Student: Before any substitutions, which surface of the target does the binder cover?

Tutor: The target is ketosteroid isomerase from Cyanobacteriota. The binder covers a largely greasy helical stretch, A52, F53, L56, M59 and A60, that continues to F61 and to M122, M123 and I126 near the chain's end. Polar and charged residues surround it: K45, E48, N49, K89, D119 and K127. Structures and binding outcomes here are all computational estimates drawn from predicted interfaces; nobody has measured them.

Student: Here are the two chains we start from.
Target: MSPELIQKLVKSYFSSLQMMDAAGWAENFTEDAVIYDPVGNPPSKARENAQAFFGLLSMAFEKLELSQDNVFIAGNGAAVKWTMRGLGKSGKQGITEGISVFEIHESRKIQQVSSYWDDAAMMAQIKG
Starting binder: MNAKEYEAIVAQIVGLSRKQNKKELKKILKILKRSEKDPSLTDEQRTDVQSMIYQVGWVVEVL

A model of the two together, with the target as the first chain:
């Protein structure tokens, strides 16, 4: 699978997330794609959960900024080190880092995302 | 929670995002926690409910 395709899917995932574009974000995924976010919690079905996820995200955050600090592509996957800056509805700002691992299906769509981060640290920073 | 019930919860959350209503999210959280205890759920259905509990709970905590 070409690195350029994988790069495009990763960029679309993060840009759609930052723009709160539920439909655009969901289009990156296979029908049965699963998301572990963070790893250790019950997974979500990417397409079925997208509208609720973005609804909830927009309730928690006034604004999100996501940067892809490092992108590593090998085989049919990517590992991305990212930084997230969030402005909570409380007016408080938070910053966290994490790593997301992407598995790309032969259909040229994301089949799995596994995100390693301390989401409780973001919660603590923006809690009103 | 079956697919129809899940879609109804999704629709409620989408409607609430316009109003930023913490109290209504807490009501949804109670419904989800009750559904999680239903012994008739498949493992997949229970996982879906548990995932939604985590997501809704996260937002309730920060609001």
């Amino acid at each position: 699978m070409s690195p350029e395709l994988i790069q495009k899917l990763v960029k679309s995932y993060f840009s759609s997330l930052q723009m709160m574009d539920a439909a655009g974000w969901a289009e990156n995924f296979t029908e049965d794609a699963v998301i572990y976010d963070p790893v250790g919690n019950p997974p979500s079905k990417a397409r079925e959960n997208a509208q609720a996820f973005f609804g909830l995200l927009s309730m928690a955050f006034e604004k999100l900024e996501l940067s892809q600090d490092n992108v590593f592509i090998a085989g049919n996957g990517a590992a991305v080190k990212w930084t997230m800056r969030g402005l909570g509805k409380s007016g408080k700002q938070g910053i966290t880092e994490g790593i997301s691992v992407f598995e790309i299906h032969e259909s040229r769509k994301i089949q799995q995302v596994s995100s390693y981060w301390d989401d409780a640290a973001m919660m603590a920073q923006i809690k009103g | 929670m079956n697919a129809k019930e899940y879609e109804a919860i999704v629709a409620q959350i989408v409607g609430l995002s316009r109003k930023q209503n913490k109290k209504e999210l807490k009501k949804i959280l109670k419904i989800l926690k009750r559904s999680e205890k239903d012994p008739s759920l498949t493992d997949e259905q229970r996982t879906d409910v548990q995932s939604m509990i985590y997501q809704v709970g996260w937002v309730v905590e920060v609001l």

Tutor: The binder has three helices, and the third supplies most of the contacts. Substitutions are carried forward only when a variant is predicted to beat the running best; otherwise the next one starts from the same design.

Student: Consider S17N/Q20E, in the loop after helix 1 and at the start of helix 2. Does it raise, lower, or preserve binding to the target?

Tutor: It roughly preserves it, by prediction. S17 touches target G55 and M59, and Q20 lies against K89; N17 and E20 keep no steady contact. Neighbors L16 and N21 now reach M59, which may compensate. E20 could in principle attract K89, but no salt bridge appears.

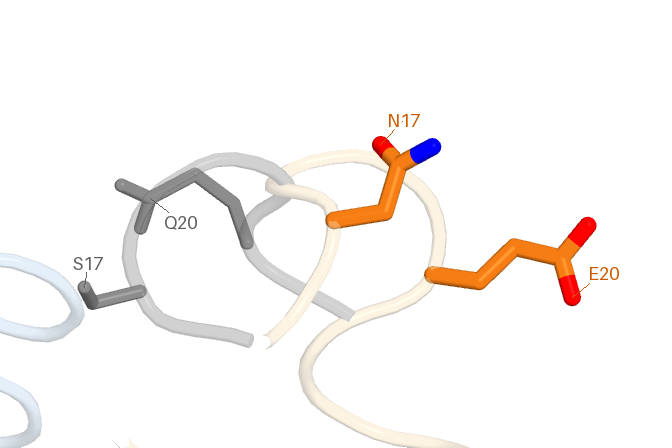
Close-up of S17N/Q20E, with the old binder (gray side chains) laid onto the new pose (orange side chains) and no residue of the blue target close enough to be drawn. Here and below, any dashes link polar atoms that lie close in one sampled model; some don't hold up in repeat predictions, and the text doesn't count them.

Student: Is binding preserved, improved, or reduced following S17R/L25F, with L25 in helix 2?

Tutor: Reduced, according to the prediction. R17 still touches G55 and M59, and F25 keeps L25's contact with M59 while adding L56. The contacts don't explain the loss. Perhaps the bulkier side chains fit less well, but the pair can't say which one matters.

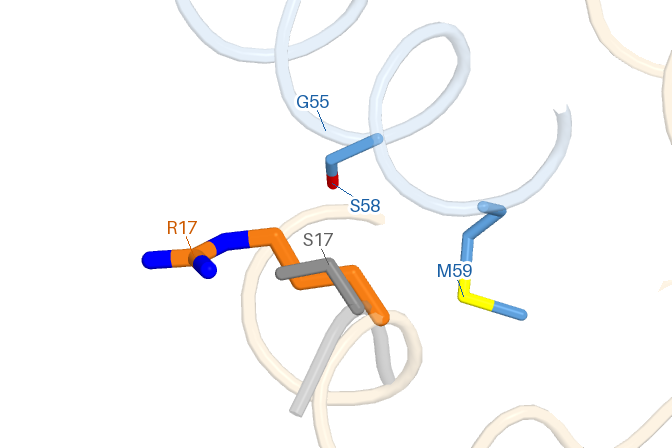
Close-up of S17R near target residues G55, S58 and M59.

Student: Is the L25A/Q55M variant going to bind the target worse? Q55 is in helix 3.

Tutor: Yes, worse, the model predicts. A25 is too short to keep L25's contact with M59. M55 gives up Q55's hydrogen bond to N49 and lies against F53 instead. Losing a greasy contact and a polar one plausibly costs more than F53 returns, though the two effects can't be separated.

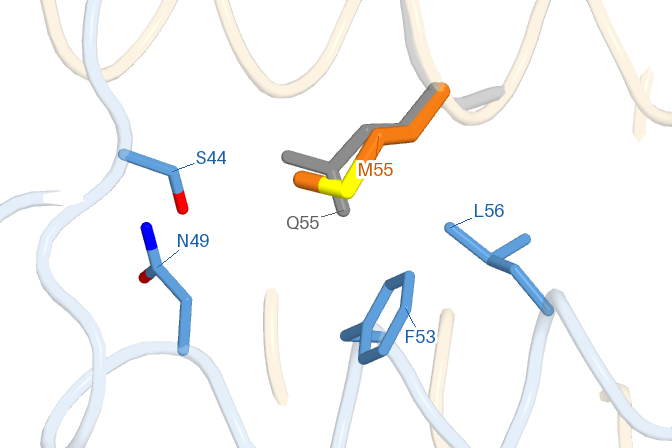
Close-up of Q55M near target residues S44, N49, F53 and L56.

Student: How is the thermodynamic favourability of binding affected by M52W/Q55V, both in helix 3?

Tutor: It is predicted to go down. M52 touches only A52, whereas W52 spreads over N49, A52, F53 and L56. V55 meets L56 but can't replace Q55's hydrogen bond to N49. Elsewhere, V10 loses A52 and S51 loses P42. More contact at one position evidently doesn't guarantee a better interface; the larger tryptophan may disturb its neighbors.

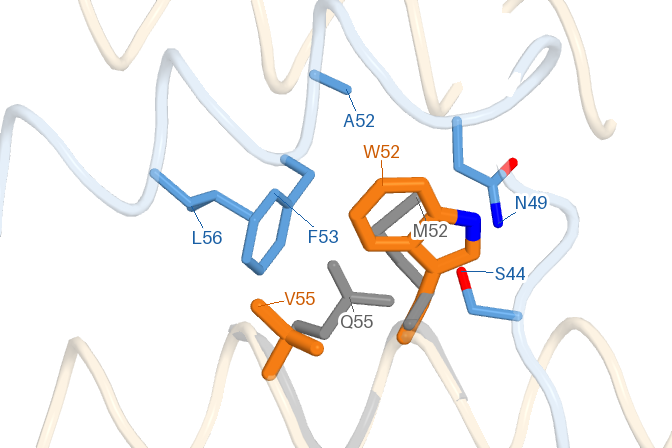
Close-up of M52W/Q55V near target residues S44, N49, A52, F53 and L56.

Student: Is binding preserved in the D48Y/Y54F variant, again in helix 3?

Tutor: Yes, essentially preserved, as predicted. D48 forms a salt bridge with K45 but sits near the like-charged E48 of the target. Y48 drops both and touches P43, S44 and K45. F54 stays against P38 and N41 but lacks the hydroxyl behind Y54's hydrogen bonds to N41 and D119. Gains and losses seem to offset each other.

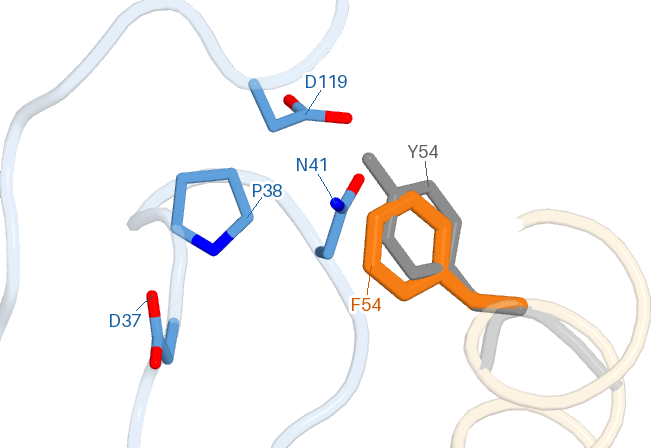
Close-up of Y54F near target residues D37, P38, N41 and D119.

Student: Consider S17R/W58F, the second in helix 3. Does it raise, lower, or preserve binding?

Tutor: It about preserves it, in the prediction. W58 covers F61, M122, M123 and I126 and hydrogen-bonds to D119. F58 keeps only F61 and M123, and R17 finds no steady contact this time. L16 and N21 pick up M59, which may soften the loss.

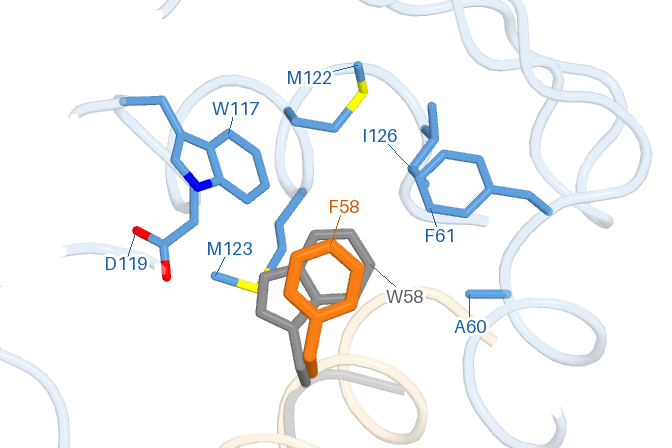
Close-up of W58F near target residues A60, F61, W117, D119, M122, M123 and I126.

Student: Is binding preserved, improved, or reduced following L25Y/V59S, in helices 2 and 3?

Tutor: Reduced, by the model's estimate. Y25 touches both L56 and M59. S59 hydrogen-bonds to the backbone of L56 and still touches that residue, but loses V59's contact with A60. A small polar side chain is probably a poor match for this greasy patch, though Y25 may contribute to the drop.

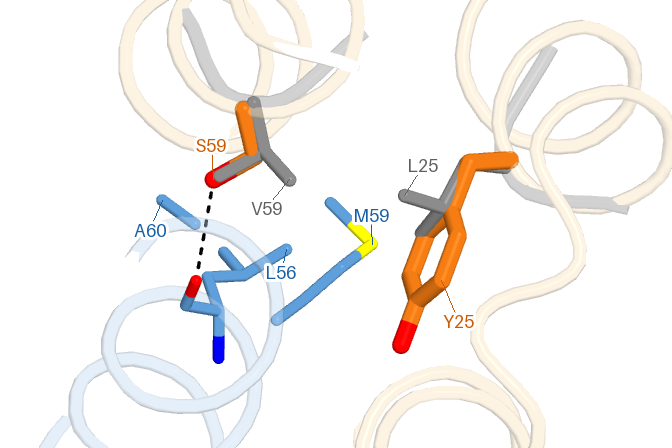
Close-up of L25Y/V59S near target residues L56, M59 and A60.

Student: Is the D48H/Q55P variant going to bind worse?

Tutor: Yes, worse, on the computed ranking. H48 still touches K45 but has no salt bridge to it. P55 trades the N49 hydrogen bond for contact with L56. Proline also tends to disrupt a helix, and position 55 is inside one, so that substitution is a reasonable suspect, not a proven one.

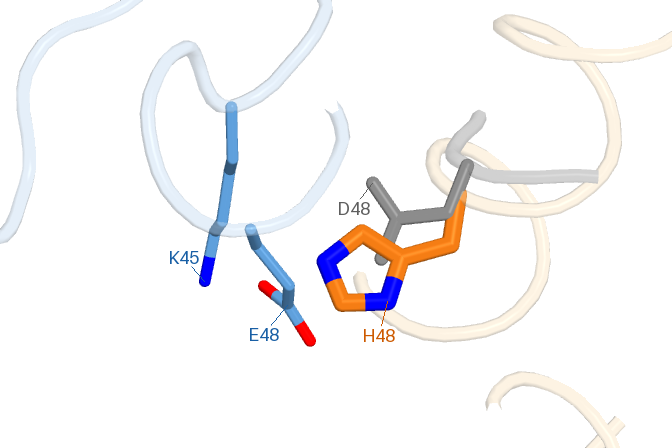
Close-up of D48H near target residues K45 and E48.

Student: How is the favourability of binding affected by P39G/Q55R, the first in the loop before helix 3?

Tutor: It is predicted to go up, so both substitutions are carried forward. Neither P39 nor G39 has a steady target contact. Q55 hydrogen-bonds to N49; R55 switches to S44 and also lies along F53. Its longer side chain can combine polar and greasy contact, which may be the benefit. Still, G39 could help indirectly, so the pair shares the credit.

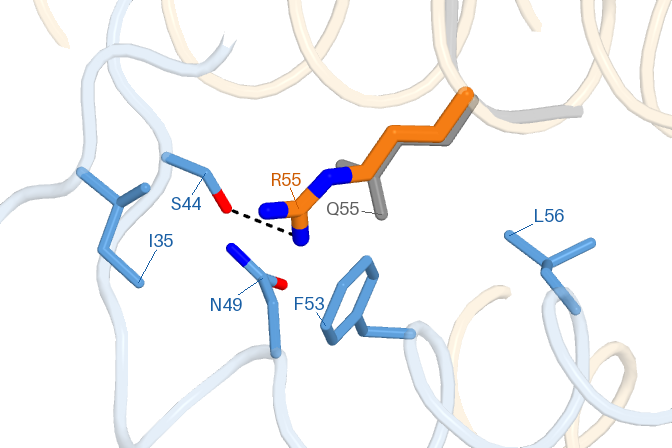
Close-up of Q55R near target residues I35, S44, N49, F53 and L56.

Student: Is binding preserved in the L25R/V56A variant, in helices 2 and 3?

Tutor: No, it's sharply reduced in the prediction. In the running best, L25 touches L56 and M59, and V56 touches L56. R25 and A56 keep no steady contact, and the whole binding pose shifts. A charge at 25 suits this greasy surface badly, and alanine is small, so either could contribute.

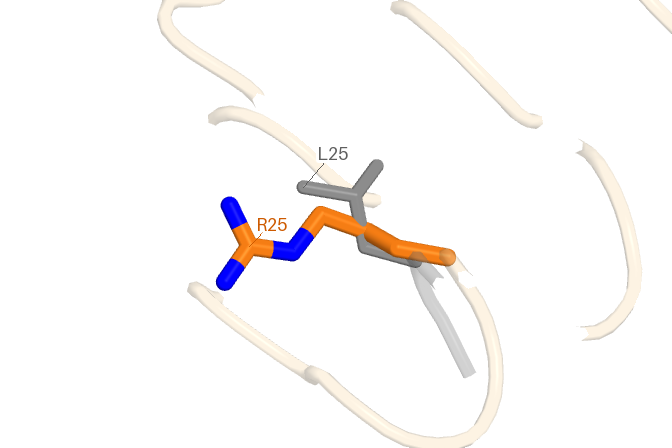
Close-up of L25R, with the old binder laid onto the new pose and no target residue close enough to be drawn.

Student: Consider R34K/R55Q, in helices 2 and 3. Does it raise, lower, or preserve binding?

Tutor: It lowers it, the prediction says. Residue 34 has no steady target contact either way. Q55 returns to hydrogen-bonding N49 and gives up R55's contacts with S44 and F53. That makes the loss of R55 the likelier cause, though an indirect effect of K34 remains possible.

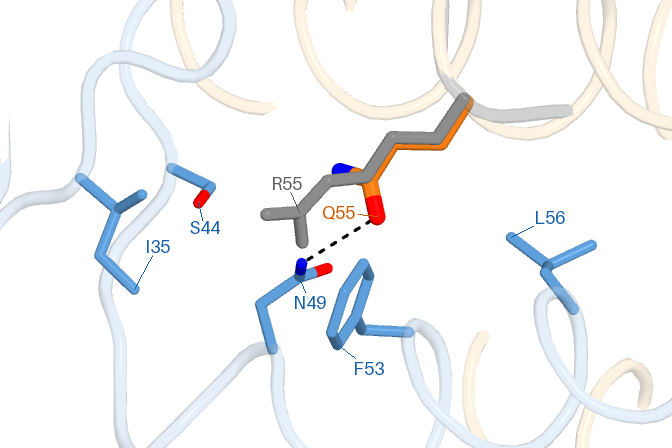
Close-up of R55Q near target residues I35, S44, N49, F53 and L56.

Student: Is binding preserved, improved, or reduced following L16F/W58H, in the first loop and helix 3?

Tutor: Greatly reduced, by prediction. L16 and F16 both graze M59 at most. H58 keeps the D119 hydrogen bond and touches A120 and M123, but loses W58's contacts with F61, M122 and I126. Nearby, E61 loses its salt bridge with K127. The smaller, more polar histidine probably covers this greasy pocket poorly.

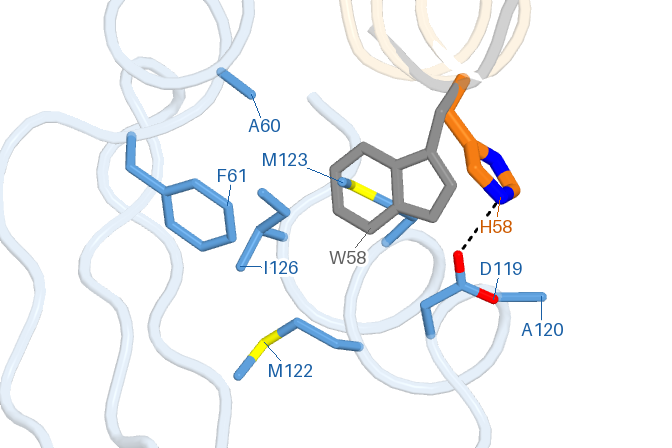
Close-up of W58H near target residues A60, F61, D119, A120, M122, M123 and I126.

Student: Is the V14T/Q50L variant going to bind worse? V14 is in the first loop, Q50 in helix 3.

Tutor: Yes, worse, in the model's view. T14 makes only fleeting contact with Q51 and A52, where V14 rests steadily against Q51. L50 touches P42 just as Q50 does. The weaker contact at 14 may matter, but these modest changes don't fully account for the result.

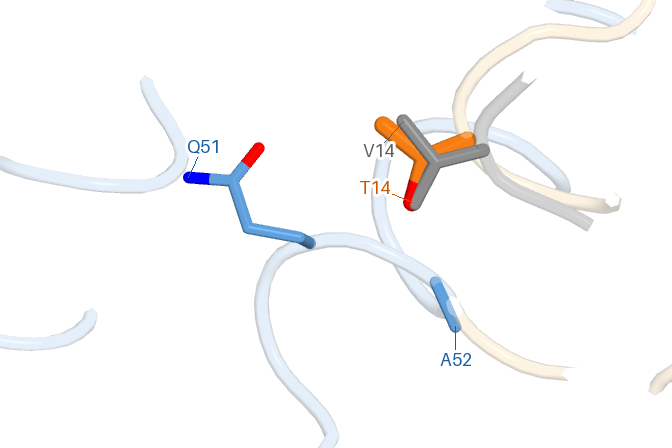
Close-up of V14T near target residues Q51 and A52.

Student: How is the favourability of binding affected by Y6F/I13V, both in helix 1?

Tutor: It is predicted to go up, and both substitutions join the running best. Y6 hydrogen-bonds to N49; F6, without the hydroxyl, settles against A52 and L56. I13 touches those same two residues, while V13 moves to M59. A3 and E7 also gain contacts, with E48 and Q51. A greasy ring matches A52 and L56 well, but the variant doesn't separate F6 from V13.

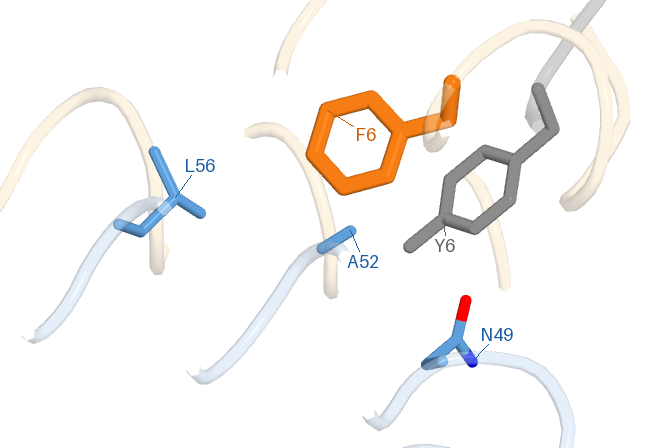
Close-up of Y6F, with the old binder laid onto the new pose, near target residues N49, A52 and L56.

Student: Is binding preserved in the R18E/L63V variant, at the start of helix 2 and the end of the chain?

Tutor: No, it's reduced by a wide margin, as computed. R18 lies against K89 and S90. E18 forms a salt bridge with K89, which looks favorable in isolation. V63 leaves K89 for M59, and F6 loses both A52 and L56. The contacts at 18 don't explain the drop; the disturbance around F6 may be part of it.

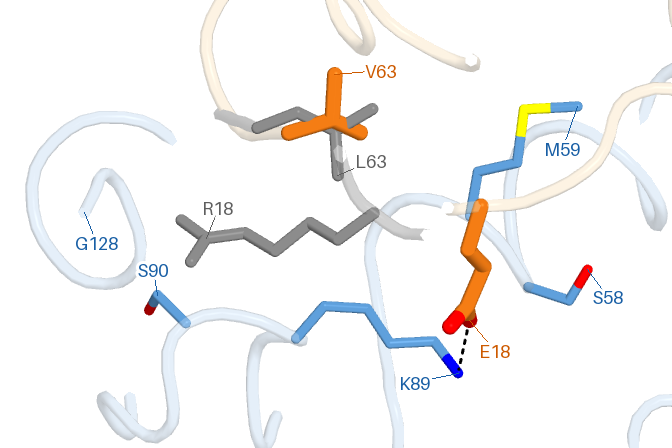
Close-up of R18E/L63V near target residues S58, M59, K89, S90 and G128.

Student: Consider A3V/L25I, in helices 1 and 2. Does it raise, lower, or preserve binding?

Tutor: It lowers it substantially, the model predicts. V3 touches E48 just as A3 does. I25 keeps M59 but loses L56, and V59 loses A60. Isoleucine is as greasy as leucine, so side-chain shape may matter at 25, yet such small contact changes hardly explain so large a fall.

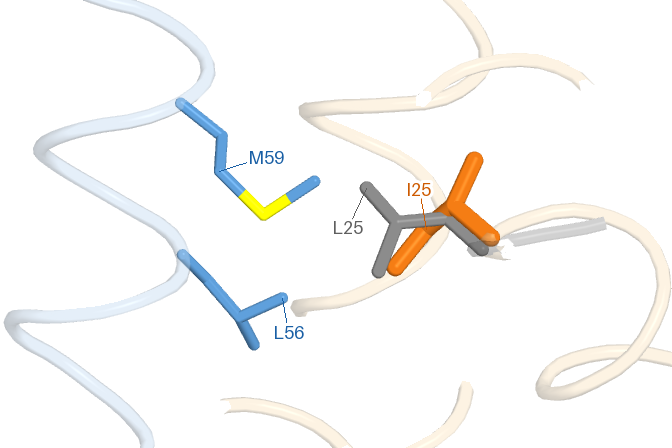
Close-up of L25I near target residues L56 and M59.

Student: Is binding preserved, improved, or reduced following F6L/V62A, in helices 1 and 3?

Tutor: Strongly reduced, in the prediction. L6 loses F6's contacts with A52 and L56. A62 retains A60 but not M123 or I126, and the backbone hydrogen bond to G128 disappears. The pose shifts too. Less greasy contact at both positions is a plausible cause, with no way to divide the blame.

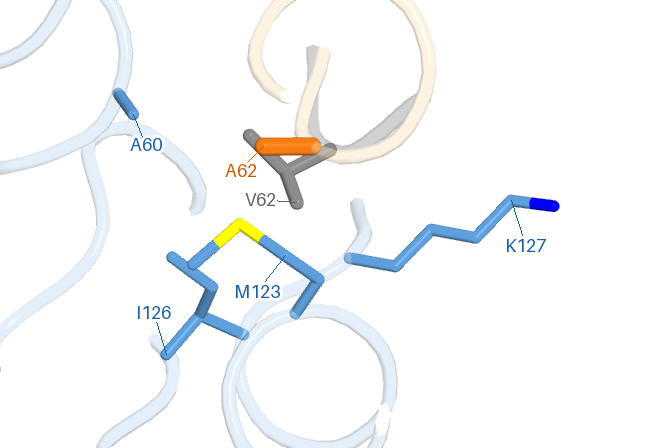
Close-up of V62A near target residues A60, M123, I126 and K127.

Student: Is the L25G/E61N variant going to bind worse? Those are in helices 2 and 3.

Tutor: Yes, much worse, by the computed estimate. G25 has no side chain to reach L56 or M59. N61 still touches M123 but, being uncharged, can't keep E61's salt bridge with K127. F6 also loses A52 and L56. Both substitutions remove something useful, so either may contribute.

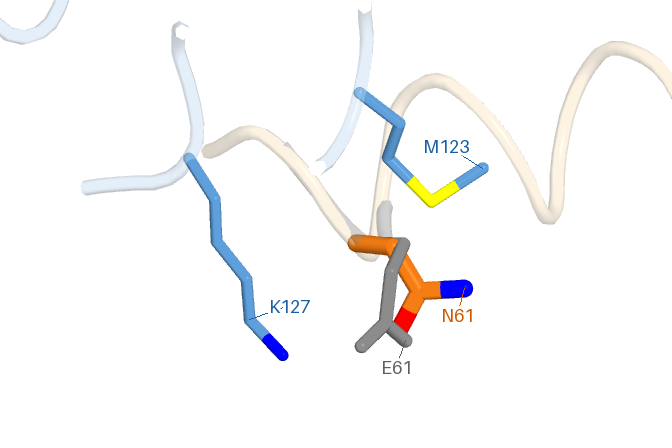
Close-up of E61N near target residues M123 and K127.

Student: How is the favourability of binding affected by R55Q/W58F, both in helix 3?

Tutor: It is predicted to go down. Q55 trades S44 and F53 for a hydrogen bond to N49. F58 touches A60, F61 and M123, but loses M122, I126 and the D119 hydrogen bond. An earlier variant with F58 roughly held level, so the loss of R55 may weigh more here, though that one had a different partner and background.

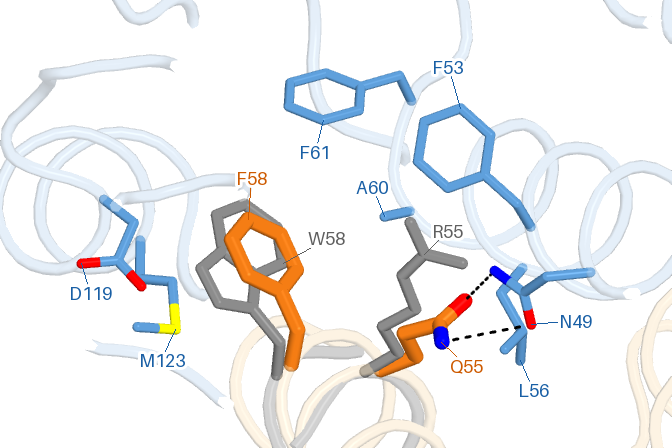
Close-up of R55Q/W58F near target residues N49, F53, L56, A60, F61, D119 and M123.

Student: So which design is the overall best?

Tutor: The one carrying P39G, Q55R, Y6F and I13V. It is predicted to bind far better than the start.
Final binder: MNAKEFEAIVAQVVGLSRKQNKKELKKILKILKRSEKDGSLTDEQRTDVQSMIYRVGWVVEVL

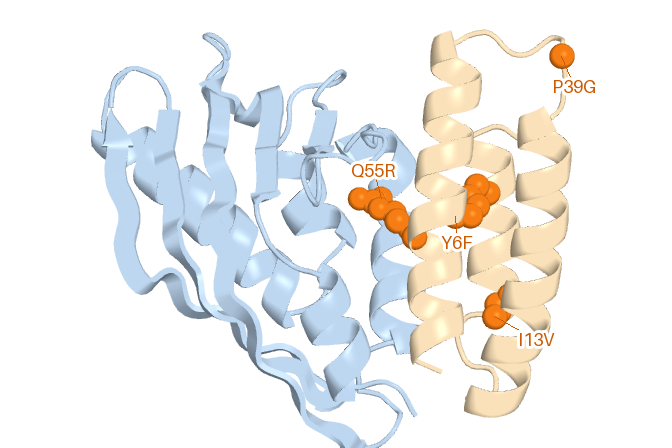
The whole final complex, with the target pale blue, the binder pale orange and the side chains that differ from the start shown as orange spheres.

Student: What does this target want from a binder?

Tutor: The predictions favor a greasy core with polar contacts at its edge. At 25, leucine facing L56 and M59 is the safest choice: phenylalanine, alanine, tyrosine, arginine, isoleucine and glycine all appear in weaker variants, though always with a partner. Phenylalanine at 6 suits A52 and L56. Valines at 56, 59 and 62 extend the greasy contact, and the variants that shrink them or make them polar all fall.

At 58, tryptophan covers F61, M122, M123 and I126 while bonding to D119. Phenylalanine there gives mixed results, and histidine appears in a much weaker variant. At 55, arginine reaching S44 and F53 has the steadiest support: it arrives with a gain, and both variants that remove it lose ground.

Around the edge, the predictions favor keeping E61 opposite K127. D48 opposite K45 looks useful but replaceable, since the tyrosine variant holds level. Position 17 tolerates change in some variants. Avoid charged or very small side chains against the L56 and M59 patch, and avoid proline within helix 3. Don't judge by contacts alone either: W52 and E18 both gain them in variants predicted to bind worse.